# Side-chain chemistry of a minibinder for an XRE family regulator

The target, an XRE family transcriptional regulator from Campylobacterales (or possibly one domain of it), posed a problem of mixed chemistry. Its largely helical site interspersed aromatic and aliphatic side chains with lysines and glutamates, so a binder had to cover nonpolar surface while accommodating nearby charges. All structures and binding effects described here were predicted, and none was measured.

Target sequence: MNKVELFDSALKYHKLTKKEFAQKSTISYDTVVGWKRNGSVPNFAFVLLKKIVFSQNPRAHQIQLKIEPIRLTDRLKKEIEVAFWGKNYEVSYIIKEVRRGNQTFIKPFFENIFYGDILKILPIKAIENLLPIIEQLFKEETALFWKNVVKMYREGGLNIA

Starting design: SEDEELLRKVVRRTVRFIASITGKSEEEVEKGIKHPEEHPDLGFAVALVLFNYTDALEARSRR

The two are predicted to dock like this:
């Protein structure tokens, strides 16, 4: 995805025409149309679009996502068993040790299980309690993912279906 | 360019985040970003990319 594609898609999602954007941003319509023709959208256009969106909906930053409830299926049990390759731990014991903050269990659990599947195994409150250990054990990109999950949960953007 | 590289990173992170939470594939999420009118259940992903990109631009300029 490039900047022209993002600008066009964001206008479509927010139900704004280029003419409406030009009017509300006080940029000439010819300039706005020219961005696609020239293959370049200035960074200030995205900042202005964000401002216009928030002026129309002050709660636009509160994106709501629904997540499935905790449900330990046979597929998830097998995934957990594979994550602990060569160990004979029961799945219930693995989950208990992860929730207690045992780093020996946290490392293979978070490394070897799909993030979306982790969300079906652990309550987000448990993940919140583990954030300091996650930040210690994992790369910045991985830790940022889980920090963002917890942030969205705290802000009411993640709801159990 | 620096802007396009930053945007690629923001899009990738946003797509992975949404796919992980919703259970949708990264491909499905990316289609929702490109064609929000055709994918109303994933069109919100466009808004999240816009917000994350503008936040990243602002953070870069304050360095």

The starting design, a 63-residue minibinder with three helices, was the initial running best. Each mutant was made from the running best and compared with it. Mutations always refer to the binder, and target residues are labelled as such.

## 1. P36F/F51Y/Y53F

Pro36, in a loop, lay against target Ser9 and Tyr13. In helix 3, Phe51 met a patch including target Lys50, Val53 and Phe54, while Tyr53 touched target Leu6 and Phe46 and hydrogen-bonded to target Asn43.

The mutant ranked lower. Tyr51 hydrogen-bonded to target His14 but left target Lys50, Val53 and His61. Phe36 added target Lys12, and Phe53 exchanged its hydrogen bond for contact with target Lys3. Displacement of the ring at position 51 may have outweighed these gains.

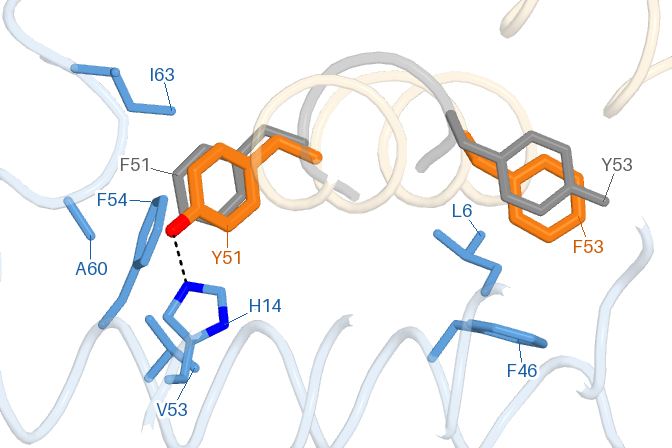
F51Y and Y53F near target Leu6, His14, Phe46 and Phe54, with old side chains in gray, new ones in orange and target residues in blue. Throughout, dashed lines are the polar contacts of just the one model drawn; a bond that most other predictions lack is treated as absent in the text.

## 2. V46Y/L48Q/F51Y

Within helix 3, Val46 rested on target Ser9, Ala10 and Tyr13, Leu48 on target Ile63, and Phe51 on the patch around target Phe54.

The predicted effect was strongly negative, and the mutant could not be placed reliably on the target. Adding bulk and polarity to three nonpolar contacts at once may have disrupted the helix's fit.

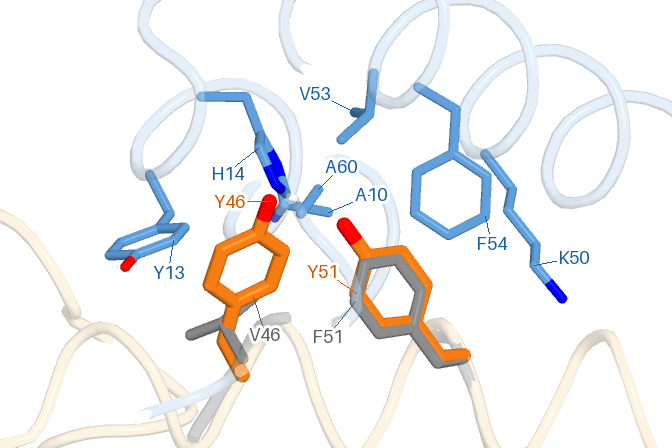
F51Y and V46Y, laid onto the earlier design's pose, near target Ala10, Tyr13, His14 and Phe54.

## 3. E4R/L57R/R60H

Glu4, in helix 1, touched target Asn2 and Lys3. Late in helix 3, Leu57 contacted target Asn43, which Arg60 only grazed.

These mutations were predicted to diminish binding. Arg4 found no lasting partner, Arg57 stayed by target Asn43, and His60 brushed target Ala161. A positive charge at position 4 was plausibly a poor neighbour for target Lys3.

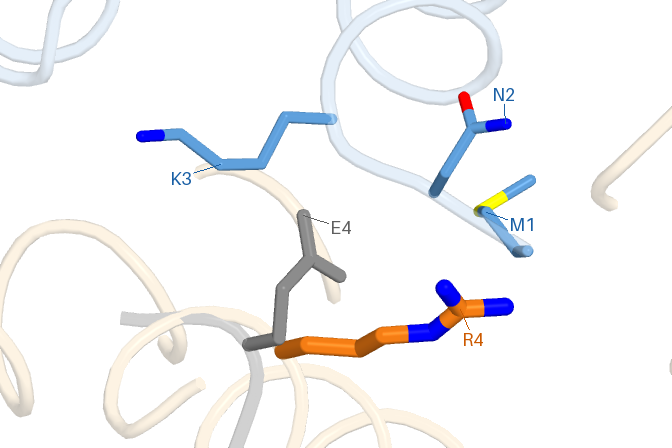
E4R beside target Met1, Asn2 and Lys3.

## 4. D3Q/V46L/T54F

Asp3, in helix 1, formed a salt bridge with target Lys3 and a hydrogen bond with target Asn43. Val46 contacted target Ser9, Ala10 and Tyr13, and Thr54 contacted target Phe46 and Lys50.

This mutant ranked far lower. The binder moved on the target, Gln3 offered hydrogen bonds but no salt bridge, and Leu46 lost target Ala10. Phe54 found no additional partners, so its bulk, like the lost charge pair, may have been costly.

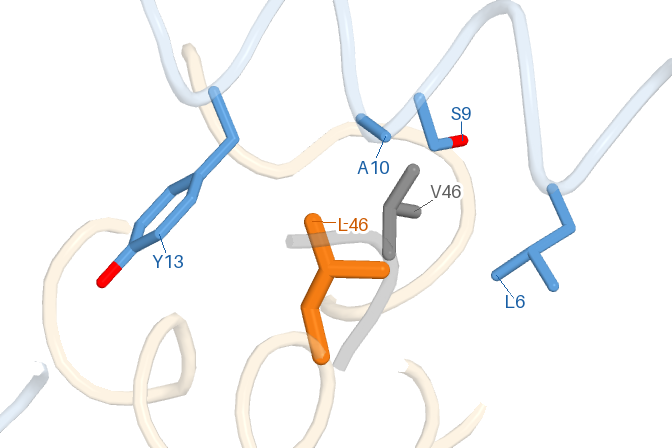
V46L with target Leu6, Ser9, Ala10 and Tyr13.

## 5. L7A/G43S/R60K

Leu7, in helix 1, covered target Asn2 and Lys3. Gly43 and Arg60, in helix 3, made only glancing contact with target Tyr13 and Asn43, respectively.

Predicted binding was greatly diminished. Ser43 settled against target Tyr13, but Ala7 scarcely reached target Lys3 and Lys60 had no persistent contact. The salt bridge of binder Asp3 also vanished, suggesting that the shorter side chain at position 7 loosened this end of helix 1.

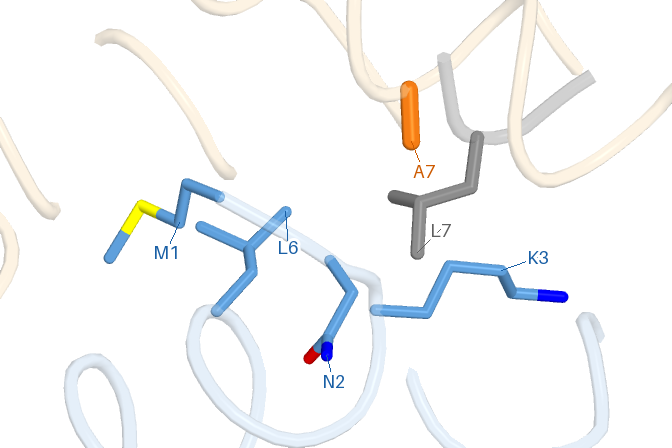
L7A near target Met1, Asn2, Lys3 and Leu6.

## 6. V11R/F44V

Val11, in helix 1, touched target Met1, while Phe44, in helix 3, spanned target Ile63 and Leu65.

The predicted effect was negative. Arg11 kept its contact without gaining a salt bridge, and Val44 reached only target Ile63. Valine was probably too small to cover both aliphatic loop residues.

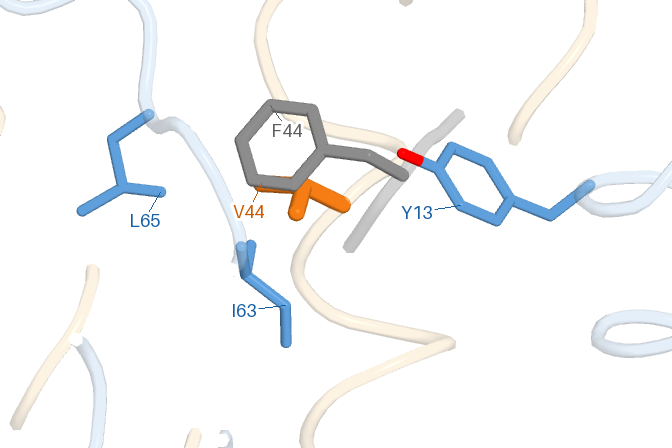
F44V with target Tyr13, Ile63 and Leu65.

## 7. K9R/V46L/Y53F

Lys9, in helix 1, had no regular target partner. Val46 sat against target Ser9, Ala10 and Tyr13, and Tyr53 against target Leu6, Phe46 and Asn43.

The combination ranked higher and became the running best. Arg9 formed a salt bridge with target Glu141, which binder Arg16 released. Leu46 kept target Ser9 and Tyr13, while Phe53 lost the hydrogen bond but added target Lys3. Arginine's reach was an attractive explanation, although V46L and Y53F, each previously seen in a lower-ranked mutant, may have helped in this setting.

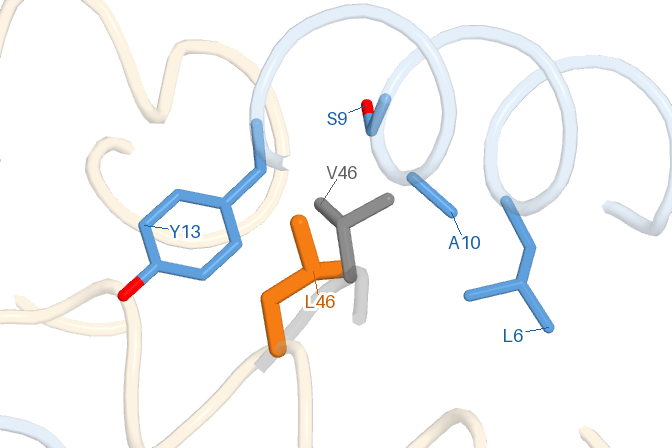
V46L near target Leu6, Ser9, Ala10 and Tyr13.

## 8. S20T/N52D

Ser20, in helix 1, hydrogen-bonded to target Lys120 and the backbone of target Gly116. Asn52, in helix 3, touched target Asn148 and hydrogen-bonded to the backbone of target Phe145.

The pair ranked lower. Thr20 stayed against target Phe114 and Gly116 but lost both hydrogen bonds, perhaps because its methyl group misaligned the hydroxyl. Asp52 hydrogen-bonded to target Asn148 but brought a charge against target Phe145, another possible cost.

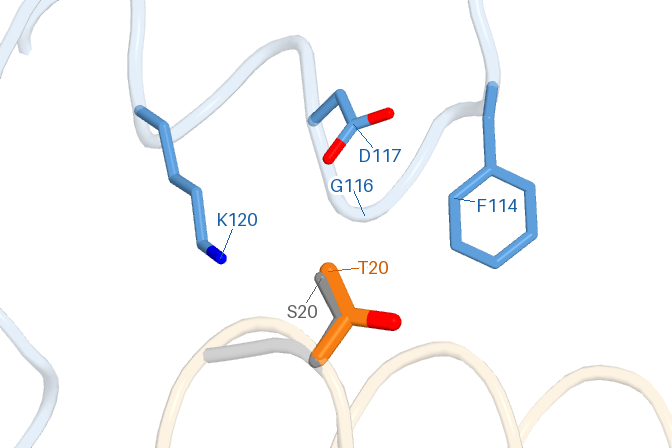
S20T with target Phe114, Gly116, Asp117 and Lys120.

## 9. L7Y/S20E

Leu7 now contacted target Asn2, Lys3 and Leu6, and Ser20 held its hydrogen bonds to target Gly116 and Lys120.

These changes were predicted to diminish binding sharply. Tyr7 added hydrogen bonds to the backbone of target Met1 and Asn2, but binder Asp3 lost its salt bridge. Glu20 merely skimmed the target and made no bridge to target Lys120, suggesting that this position had little room beyond serine.

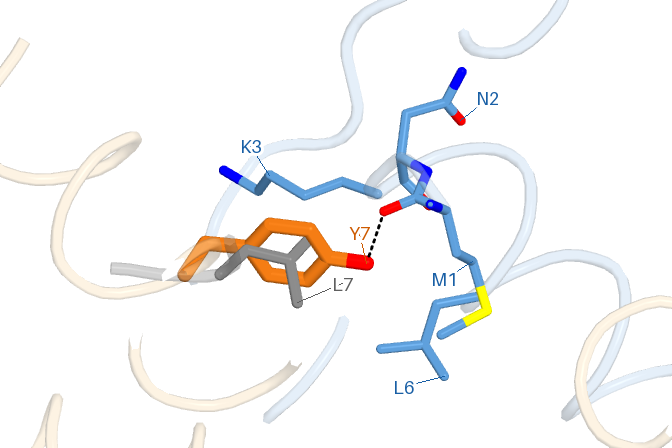
L7Y beside target Met1, Asn2, Lys3 and Leu6.

## 10. R9Q/K34P/G43A

Arg9 paired with target Glu141, and Gly43 grazed target Tyr13. Lys34, in helix 2, touched target Met1 and hydrogen-bonded through its backbone to target Ser9.

The mutant ranked much lower. Pro34 preserved those contacts and Ala43 met target Tyr13 and Ile63, but Gln9 disengaged. Loss of the salt bridge was a likely cost, possibly compounded by proline straining helix 2.

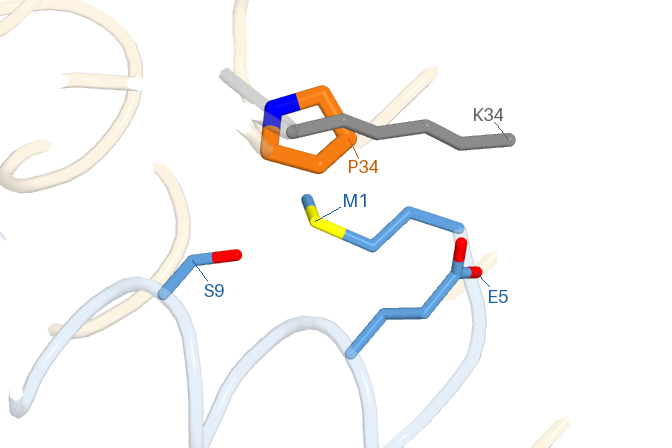
K34P near target Met1, Glu5 and Ser9.

## 11. G32A/L50F/A56I

Gly32, in helix 2, made no sustained target contact. In helix 3, Leu50 only brushed target Leu6, Ala10, Phe46 and Leu49, and Ala56 scarcely reached target Leu144.

This mutant was predicted to boost binding, and its mutations were carried forward. Phe50 nestled among target Ala10, His14, Phe46, Leu49 and Lys50, and Ile56 met target Glu141 and Leu144. The larger nonpolar side chains apparently filled spare space. Ala32 remained out of contact, though it may have steadied its helix.

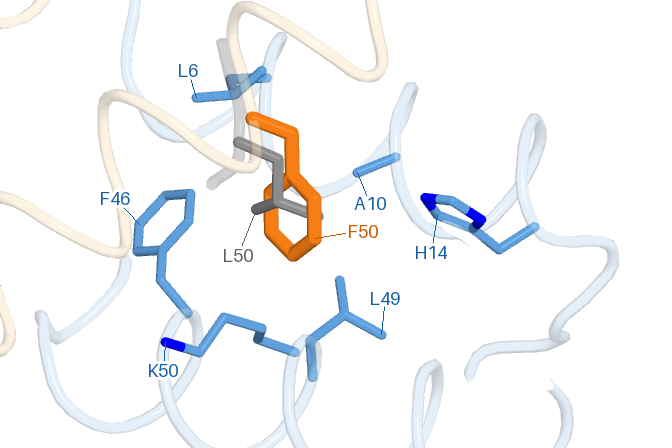
L50F among target Leu6, Ala10, His14, Phe46, Leu49 and Lys50.

## 12. R13K/E37F

Arg13, in helix 1, lay along target Tyr115 and Phe145 and hydrogen-bonded to the backbone of target Glu141. Glu37, in a loop, formed a salt bridge with target Lys12.

The predicted effect was essentially neutral, and the running best was retained. Lys13 kept both aromatic neighbours and hydrogen-bonded through its backbone to target Tyr115, while Phe37 leaned on target Lys12. Each replacement may have offered roughly what it removed.

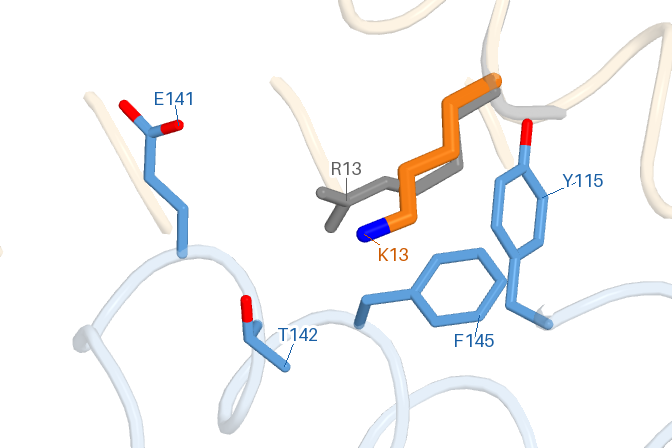
R13K with target Tyr115, Glu141, Thr142 and Phe145.

## 13. E4W/L6R/F17M

In helix 1, Glu4 engaged target Asn2 and Lys3, and Leu6 grazed target Glu141. Phe17 sat among target Tyr115, Leu119, Phe145, Trp146 and Val149.

The predicted effect was heavily negative. The binder adopted a different position, with Trp4 and Arg6 out of contact and Met17 against target Asn148, Val149, Met152 and Leu158. Flexible methionine may have been unable to hold the aromatic cluster as a ring had.

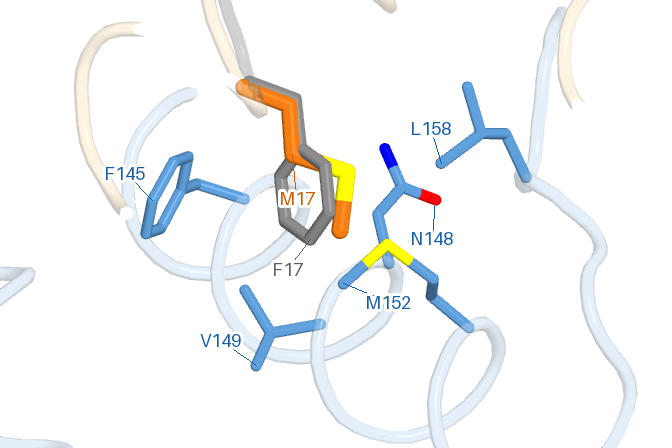
F17M, with the old binder laid onto the new pose, near target Phe145, Asn148, Val149, Met152 and Leu158.

## 14. R13Q/F51Y/A59E

Arg13 contacted target Tyr115, Phe145 and the backbone of target Glu141. Phe51 touched target His14, Lys50, Phe54, Ala60 and His61, and Ala59, in helix 3, touched target Glu140.

This combination ranked lower. Gln13 kept its aromatic neighbours but lost the hydrogen bond, and Glu59 withdrew from target Glu140, probably through charge repulsion. Tyr51 hydrogen-bonded to target His14 and the backbone of target Ala60, but again left target Lys50.

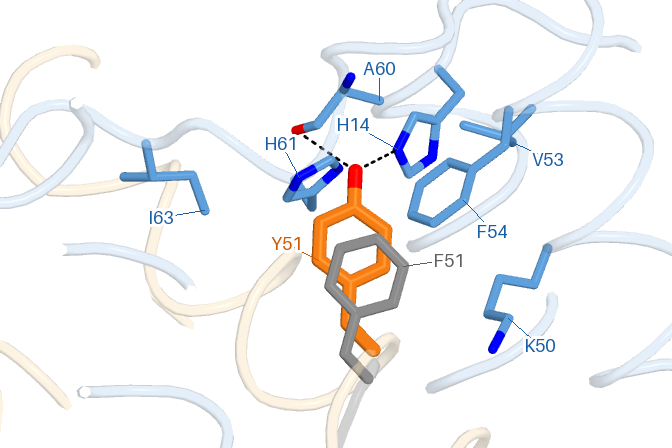
F51Y near target His14, Lys50, Phe54, Ala60 and His61.

## 15. I33W/F53W

Ile33, in helix 2, rested on target Met1, and Phe53 on target Lys3, Leu6 and Phe46.

The mutant ranked far below the running best. Both tryptophans kept the same partners, while binder Asp3 and Glu4 lost contacts with the target's N-terminal end. Crowding was possible, but the contacts did not explain so large a drop.

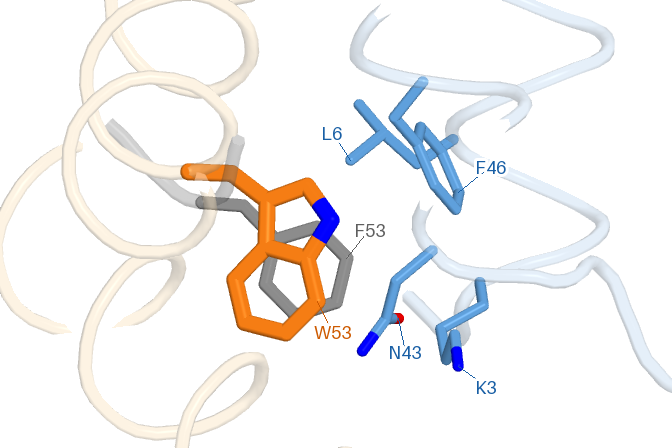
F53W with target Lys3, Leu6, Asn43 and Phe46.

## 16. R12N/F17D/F53M

Arg12, in helix 1, only brushed target Tyr115. Phe17 occupied the cluster around target Phe145 and Trp146, and Phe53 contacted target Lys3, Leu6 and Phe46.

The mutations were predicted to diminish binding severely, and no dependable binding arrangement emerged. Placing a carboxylate in a nonpolar cluster was the likeliest cause, though a second ring was removed at the same time.

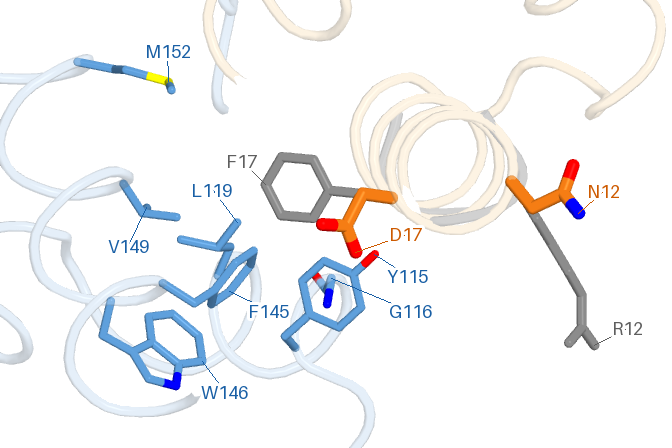
F17D and R12N near target Tyr115, Leu119, Phe145, Trp146 and Val149.

## 17. L48S/R60P

Leu48 now lay against target Asn148 and Met152, and Arg60 formed a salt bridge with target Glu141.

The predicted effect was large and negative. Ser48 scarcely met target Met152, Pro60 lost touch with the target, and the salt bridge of binder Arg9 also disappeared. Lost nonpolar contact and lost charge pairing probably both contributed, and proline may have distorted the end of helix 3.

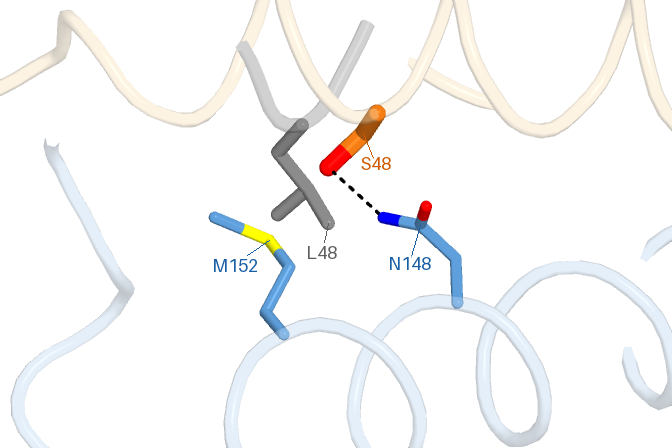
L48S beside target Asn148 and Met152.

## 18. T14V/N52T

Thr14, in helix 1, had no stable target contact, while Asn52 touched and hydrogen-bonded to target Asn148.

The mutant ranked higher and became the running best. Val14 and Thr52 both contacted target Phe145, and binder Arg13 gained a hydrogen bond to target Thr142. Their methyl groups probably suited the aromatic ring, despite the hydrogen bond lost at position 52. Asp52 had also reached this ring, but with a charge.

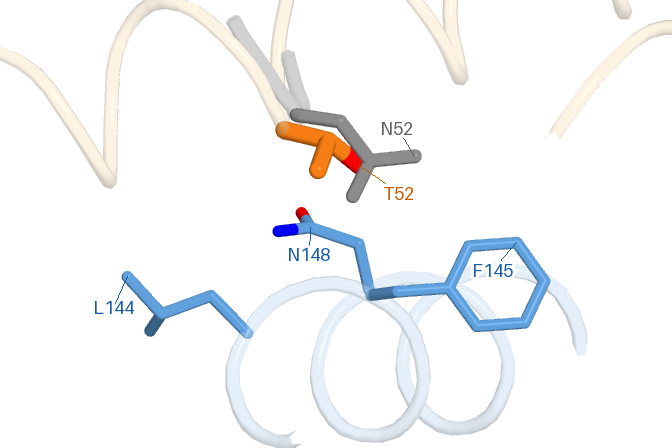
N52T with target Leu144, Phe145 and Asn148.

## What the predictions favored

The best design overall carried K9R/T14V/G32A/V46L/L50F/N52T/Y53F/A56I. It ranked far higher than the starting design, and its interface was predicted with confidence.

Final design: SEDEELLRRVVRRVVRFIASITGKSEEEVEKAIKHPEEHPDLGFALALVFFTFTDILEARSRR

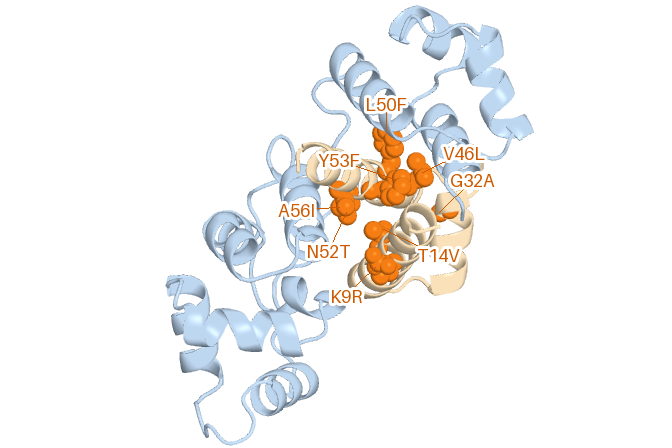
The whole final complex, with the target in pale blue, the binder in pale orange and side chains that differ from the start as orange spheres.

Because mutations came in groups, each positional preference remained an inference. The predictions favored a nonpolar centre built on binder helices 1 and 3, with phenylalanine at position 17 for the cluster around target Phe145, at 50 and 53 beside target Phe46, at 51 by target Phe54, and at 44 over target Ile63 and Leu65. Around these rings they favored leucine at 7, 46 and 48, isoleucine at 56, and compact, uncharged side chains at 14 and 52.

At the margins they favored complementary polar groups: binder Asp3 for target Lys3, binder Arg9 and Arg60 for target Glu141, and a small serine at 20 for target Gly116 and Lys120. Position 13 appeared to accept either arginine or lysine.

They disfavored mutants that shrank nonpolar contacts or made them polar, paired like charges, put proline in helices, or added tryptophan where contact already existed. Extra hydrogen bonds were no assurance of stronger predicted binding, since every mutant with tyrosine at 7 or 51 ranked lower.